Client: My target is the putative bacterial acetyltransferase SACOL2570, possibly one domain of it: MYLLAYIREYAWVGAGATILPGVCIGRHAIVGAGSVVTKDVPDYAVAVGNPAKVIKMLDKEKFQED

My starting antibody Fv is: VH: QVQLVQSGAEVKKPGASVKVSCKASGYIELAYFMTWVRQAPGQGLEWMGWIFQGYDETNYAQRLQGRVTMTTDTSTSTAYMELRSLRSDDTAVYYCAREDFLNSEDSGSGLDPWGQGTLVTVSS VL: DIQMTQSPSSLSASVGDRVTITCRASQSILDQLNWYQQKPGKAPKLLISAASGLGSGVPSRFSGSGSGTDFTLTISSLQPDDFATYYCQQGLYDPVTFGQGTKLEIK

Computed backbone of the complex, before any changes:
Amino acid sequence: MYLLAYIREYAWVGAGATILPGVCIGRHAIVGAGSVVTKDVPDYAVAVGNPAKVIKMLDKEKFQED
Amino acid sequence: QVQLVQSGAEVKKPGASVKVSCKASGYIELAYFMTWVRQAPGQGLEWMGWIFQGYDETNYAQRLQGRVTMTTDTSTSTAYMELRSLRSDDTAVYYCAREDFLNSEDSGSGLDPWGQGTLVTVSS
Amino acid sequence: DIQMTQSPSSLSASVGDRVTITCRASQSILDQLNWYQQKPGKAPKLLISAASGLGSGVPSRFSGSGSGTDFTLTISSLQPDDFATYYCQQGLYDPVTFGQGTKLEIK
């Protein structure tokens, strides 16, 4: 059995981060360097650590360019 | 471990600009939040804004919008905060502080380390 | 904006006392509450991150607890070196906000 990790558009994933199978990194999300991501990271969230947790929510309205 | 060293104290007149530098030494992270906080004499801490160095996104405190610019220079590991149209109530110690993403101890989002502070005095 | 309210604003205590400082957020910030110590003429120093995570090199007499809106910093046995002003801070939502500070004086 194999699961894919998904990295949505405009996401930034720091050097040395580990993203477990089945995890989704949301749009405009930021994953800190060296983090271990064991759960989905919401759109516009900043997640860091091992296990990664959300530490900041970015302002969606700064990214509204249709 | 990272150390932040800020530029020296400045004395300015109302209407002038000041640009404070914050040089990182030690391990250099490719992406980080550099946060700027100021403290007027005898007062609490006031967030000014942050810059995310990874893709140069910024967010500024609303009362400073239009007067502040935060930038980074990766070739020198230096962050800058420029405050324009200075007023006497901008007199404060200005701090830079960042979050270290390389610590795997799951210590969270706290600001560590801080620069030593830069006193900016605005007087007529 | 999230208002951070500390209590008390100032406190006098004796060496060896157990000291408790509280911080209340105007809305939930999950566990994303940080505590800082600041001594006169110096930059703030991180004590506690994410409500309960002890900062590097911070003595074990410091501890933090809470989640949601109500948070507590505890010093289990006050030492002379603990004279300082203490600030809580949230950065989960911009604007980043600090409590107004608690000045701790040692009798």

What does the site look like?

Consultant: Target strands present V46, V48, V54, I55 and M57 alongside the charged K53 and K56. Loops add W12, I30, G32 to S35 and L58, and a helix supplies K62 and F63. VH covers most of the hydrophobic surface, while VL follows K53 to M57.

Binder residues carry a VH or VL label, target residues go without, and numbering is sequential along each chain. All structures and outcomes here are computed predictions, not assay results.

Client: What happens in the first trial, VH Y55D with VL G91V?

Consultant: It ranks worse, so the start remains the incumbent, our best design so far. Originally, VH Y55 rests against W12 and I30, and the VL G91 backbone hydrogen-bonds to K56. The mutant has no reliable pose, so charge beside a hydrophobic patch and crowding by valine are only possible causes.

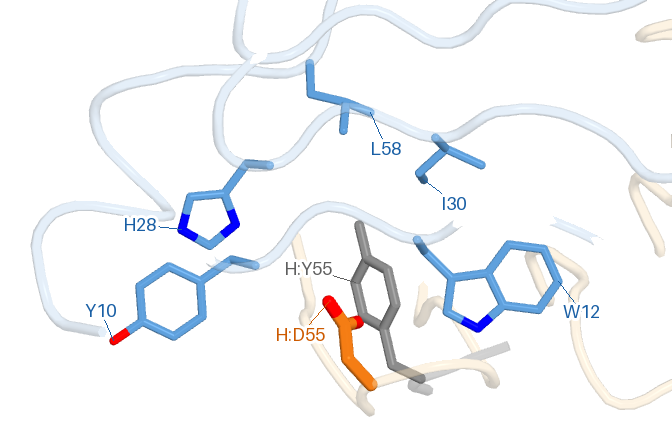
VH Y55D near W12 and I30, with the old side chain gray, the new one orange and target residues blue. Throughout, dashed lines are the polar contacts of just the one model drawn; the text goes by what most predictions agree on, which may be fewer bonds.

Client: And VH D106S with VL D94N?

Consultant: The pair is predicted to be tolerated, without displacing the incumbent. VH 106 gives up a marginal contact with K53. VL 94 trades its K56 salt bridge for a hydrogen bond to the M57 backbone, while VH E99 pairs with K56 instead, perhaps compensating.

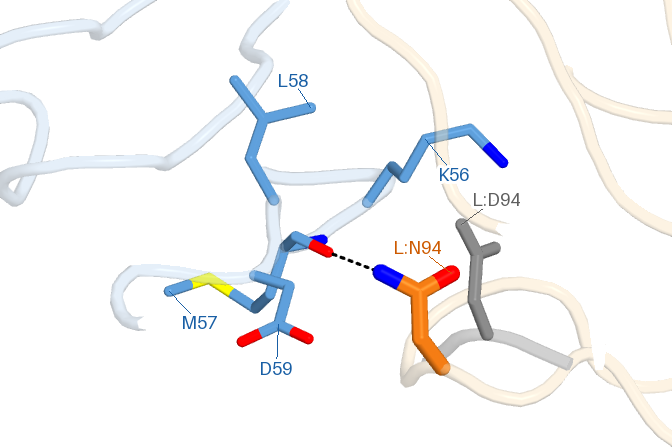
VL D94N beside K56 and M57.

Client: What about VH F101K with VL D94Y?

Consultant: Computed binding goes down. These remove the ring lying against G32 and V48 and the acid paired with K56. Lysine probably suits that nonpolar surface poorly, but the new complex is too uncertain to tell.

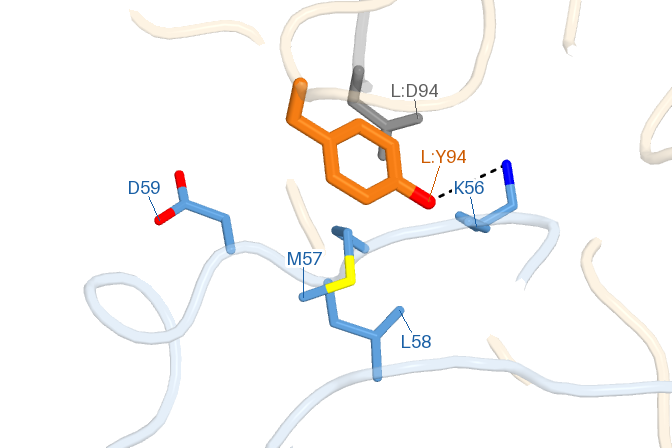
VL D94Y near K56, M57 and L58.

Client: How do VH Y55I and VL L92F fare?

Consultant: They rank better and form the new incumbent. VL 92 keeps its K56 contact and backbone hydrogen bond to M57, and now also packs against V54, I55 and M57. VH 55 leaves I30 and only grazes W12. The ring's broader coverage of the strand plausibly outweighs that loss, though neither mutation is isolated.

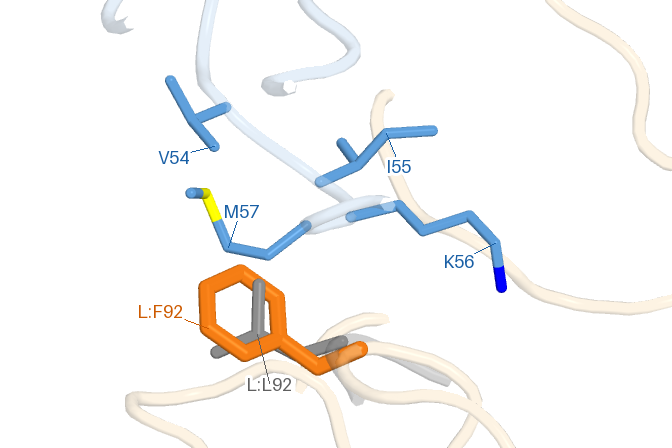
VL L92F along V54, I55, K56 and M57.

Client: What of VH W50Y with VH E57I?

Consultant: Predicted affinity holds level, so the incumbent stays. The smaller aromatic at VH 50 retains K56 but loses L58. VH I57 meets F63 as glutamate does, suggesting that this contact needs no charge.

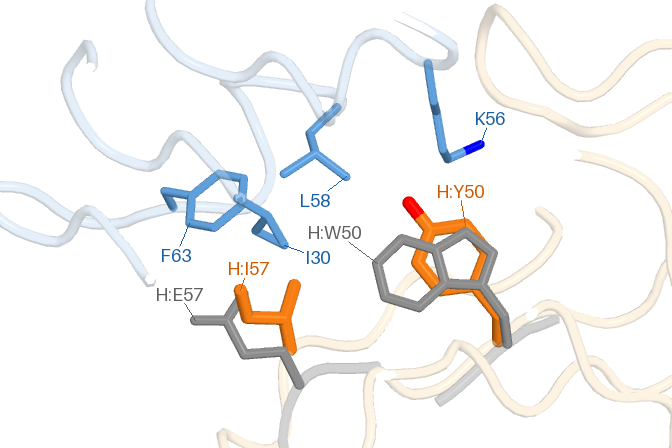
VH W50Y and VH E57I with K56, L58 and F63.

Client: And VH W50E with VH F52L?

Consultant: This pair is expected to hurt. VH E50 makes a salt bridge to K56 in place of tryptophan's packing against K56 and L58. VH 52 loses W12 and scarcely reaches I30. An ion pair apparently cannot repay the loss of both aromatic surfaces.

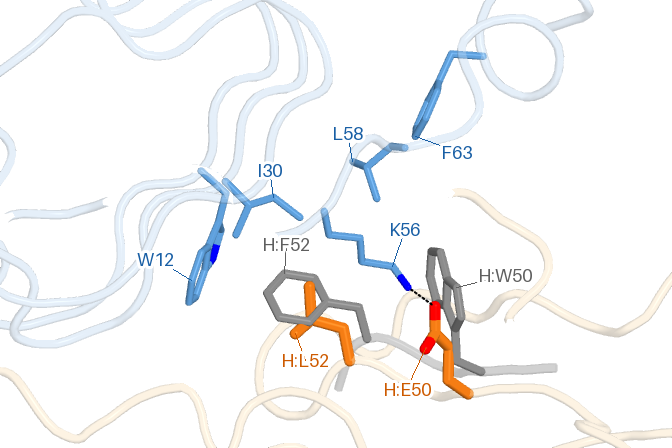
VH W50E and VH F52L among W12, I30, K56 and L58.

Client: What do VH S104H and VL Y93L do?

Consultant: Predicted affinity decreases. VH 104 stays peripheral, brushing N50 but no longer G49, and VL 93 still meets M57. Its neighbor VL F92 loses V54, which may contribute, but these contacts offer no clear explanation.

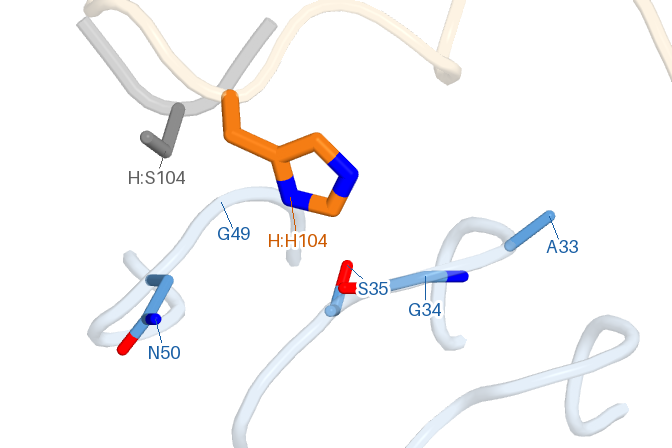
VH S104H near G49 and N50.

Client: How about VH S109W with VL G91D?

Consultant: They are predicted to be damaging. Tryptophan turns a glancing I55 contact into packing against V48 and I55, and VL 91 keeps its backbone bond to K56. The contacts don't explain the decline; crowding or a partly buried aspartate might.

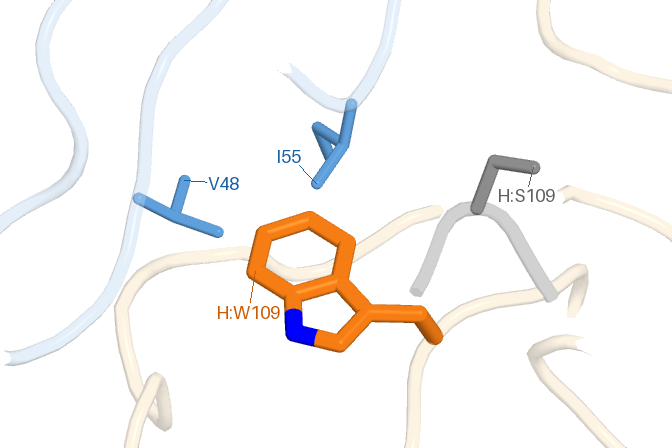
VH S109W beside V48 and I55, with the old binder overlaid on the new pose.

Client: And VH F101L with VH S104L?

Consultant: Computed binding is about unchanged, and neither is adopted here. VH 101 keeps V48, exchanges G32 and I55 for V46, and forms a backbone-to-backbone hydrogen bond with A33, seemingly an even trade. VH 104 remains at the edge, skimming G49.

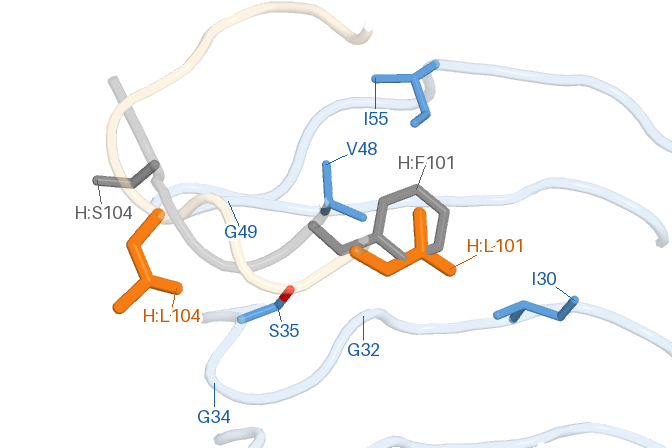
VH F101L and VH S104L with G32, V48, G49 and I55.

Client: What comes of VH F33Y with VH N59L?

Consultant: The design ranks worse. The VH 33 ring shifts from I30 to K56, while VH 59 only brushes K62 either way. Leaving a hydrophobic partner, or removing a polar group near lysine, could be responsible.

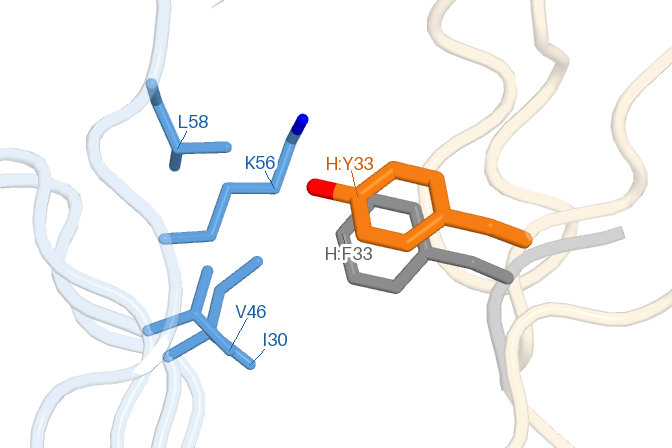
VH F33Y near I30 and K56.

Client: And VH F52Y with VL F92I?

Consultant: Computed binding goes down sharply, with no dependable pose. The incumbent's rings cover W12 and I30 from VH and V54 through M57 from VL. An added hydroxyl could disturb the former patch, and branching near the backbone the latter, but the blame cannot be divided.

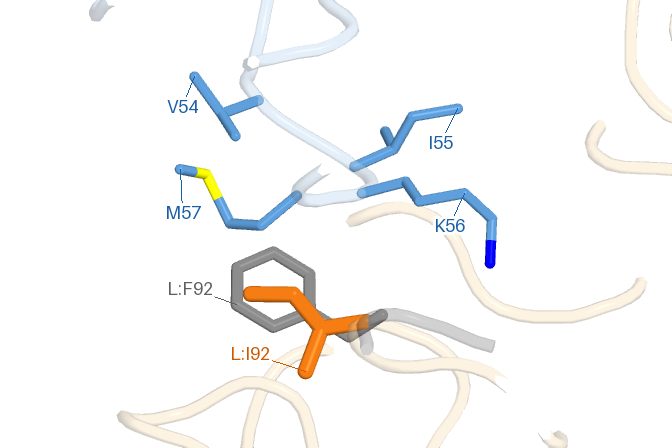
VL F92I beside V54 through M57.

Client: What about VH E57W with VL Q32L?

Consultant: The ranking hardly moves, and the incumbent stands. VH W57 extends from F63 to H28 and I30, and VL 32 keeps I55. However, VH W50 loses K56 and VL F92 loses V54, possibly cancelling the gain.

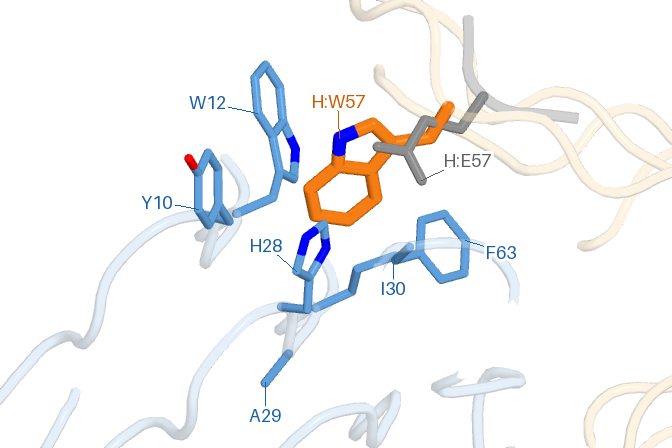
VH E57W with H28, I30 and F63.

Client: How do VH A31Y and VL F92L compare?

Consultant: They rank worse. VH 31 meets W12 with either side chain. Leucine at VL 92 preserves the K56 and M57 contacts, including the backbone bond, but surrenders V54 and I55; VH W50 also loses K56. This again suggests that the strand favors a broad ring.

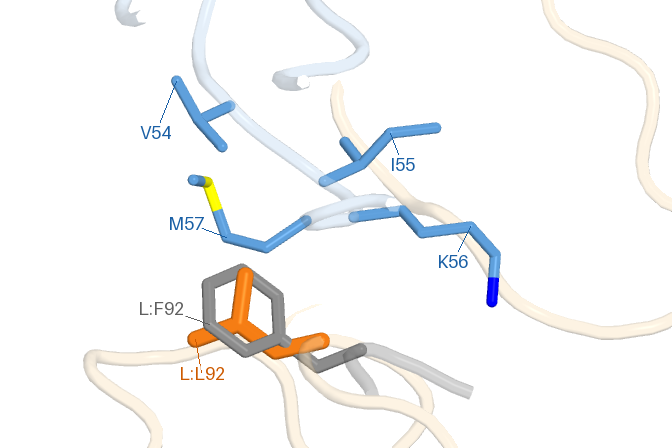
VL F92L along V54, I55, K56 and M57.

Client: And VH G54A with VH E99L?

Consultant: Together they are predicted to be advantageous, and both enter the incumbent. Neither old residue contacts the target consistently, whereas VH A54 reaches W12 and VH L99 reaches I55. Nearby, VH F101 swaps I55 for I30, and VH L102 loses A33. Both mutations bring nonpolar groups against hydrophobic side chains, a likely source of the benefit.

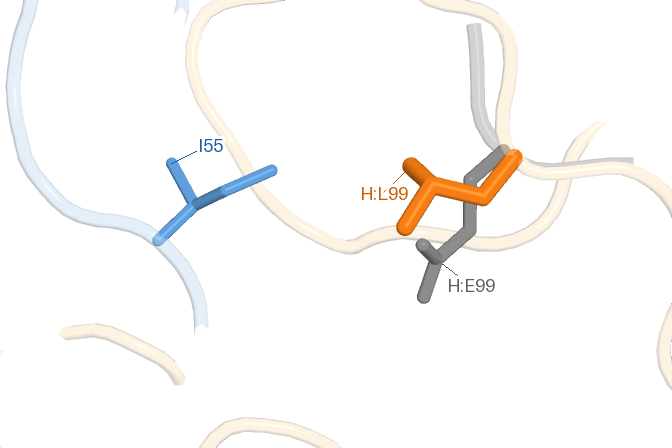
VH E99L beside I55.

Client: What happens with VH E57R and VH N103F?

Consultant: They are predicted to be tolerated, but aren't carried forward. VH 57 keeps F63 despite the charge reversal, suggesting a permissive position. VH 103 loses only faint contacts with A33 and G49, while VH F33 picks up I30.

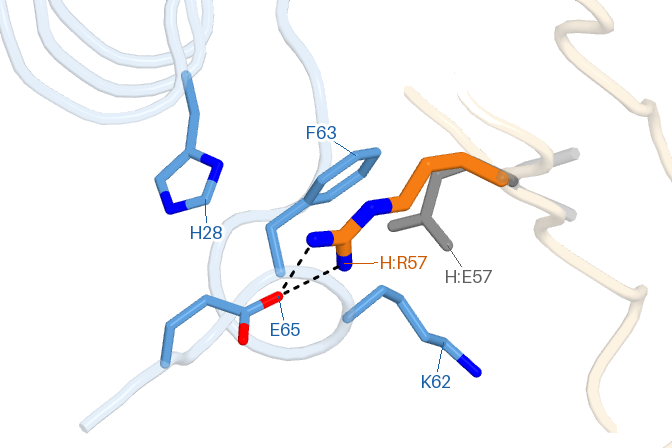
VH E57R near K62, F63 and E65.

Client: And VH F101L with VH S107P?

Consultant: Predicted affinity increases, making this the incumbent. VH P107 sits against V48 and K53, where serine merely grazes K53 and I55. VH L101 keeps V46 and V48, relinquishes W12, I30 and G32, and bonds backbone to backbone with A33. VH N103 also settles against G34 and hydrogen-bonds to the A33 and G34 backbones.

Proline may steady CDR-H3 in a shape that allows this pairing. The earlier trial containing VH F101L is neutral, which hints at a role for proline, but its background and partner mutation differ.

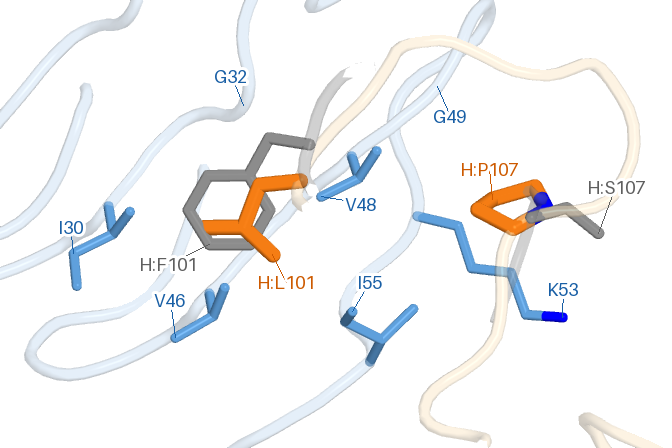
VH F101L and VH S107P with V46, V48 and K53.

Client: What about VH F33Y with VL A50G?

Consultant: It ranks about the same, leaving the incumbent in place. VH 33 loosens against V46 and L58, and VL 50 loses a slight touch on K53. Gains elsewhere may compensate: the VH T58 backbone bonds to K62, VH L102 meets A33, and VH P107 meets G49.

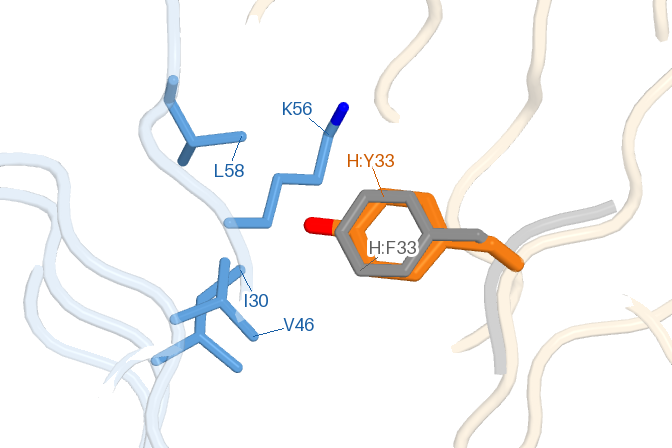
VH F33Y among I30, V46 and L58.

Client: Which design is best overall?

Consultant: The one carrying VH G54A, VH Y55I, VH E99L, VH F101L, VH S107P and VL L92F. It ranks far better than the start, with a confidently predicted interface: VH: QVQLVQSGAEVKKPGASVKVSCKASGYIELAYFMTWVRQAPGQGLEWMGWIFQAIDETNYAQRLQGRVTMTTDTSTSTAYMELRSLRSDDTAVYYCARLDLLNSEDPGSGLDPWGQGTLVTVSS VL: DIQMTQSPSSLSASVGDRVTITCRASQSILDQLNWYQQKPGKAPKLLISAASGLGSGVPSRFSGSGSGTDFTLTISSLQPDDFATYYCQQGFYDPVTFGQGTKLEIK

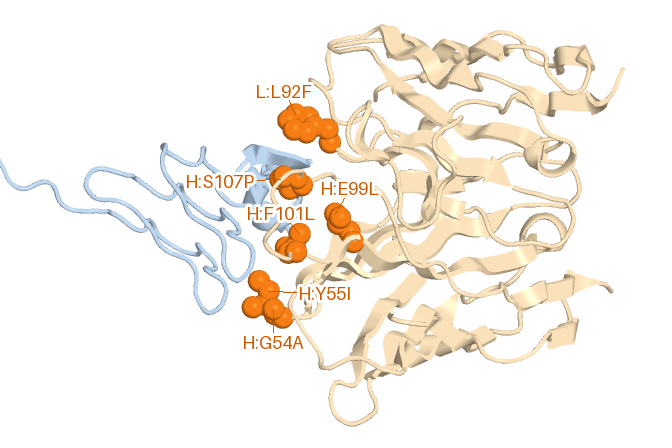
The final complex, with the target pale blue, the binder pale orange and side chains that differ from the start as orange spheres.

Client: So what does this target want from a binder?

Consultant: The predictions favor hydrophobic coverage combined with backbone pairing, although paired mutations leave individual contributions uncertain. Along the V54 to M57 strand, that means an aromatic VL F92 with its backbone bond, VL Y93 beside it, and nonpolar VH L99 against I55. Around W12 and I30, they favor the VH F52 ring with a small VH A54 nearby, while aromatic VH F33 and VH W50 cover V46, K56 and L58.

In CDR-H3, aliphatic VH L101 and VH P107 cover V46 and V48, and polar VH N103 bonds to the target's loop backbone. Acidic VL D31 and VL D94 pair with K53 and K56, though the latter acid appears replaceable by asparagine. VH 57 accepts very different side chains.

The predictions disfavor combinations that put charge in place of aromatic packing, replace VH F52 or VL F92, or enlarge VL G91. Extra bulk is no guarantee either: designs with a new tryptophan gain local contacts without ranking better.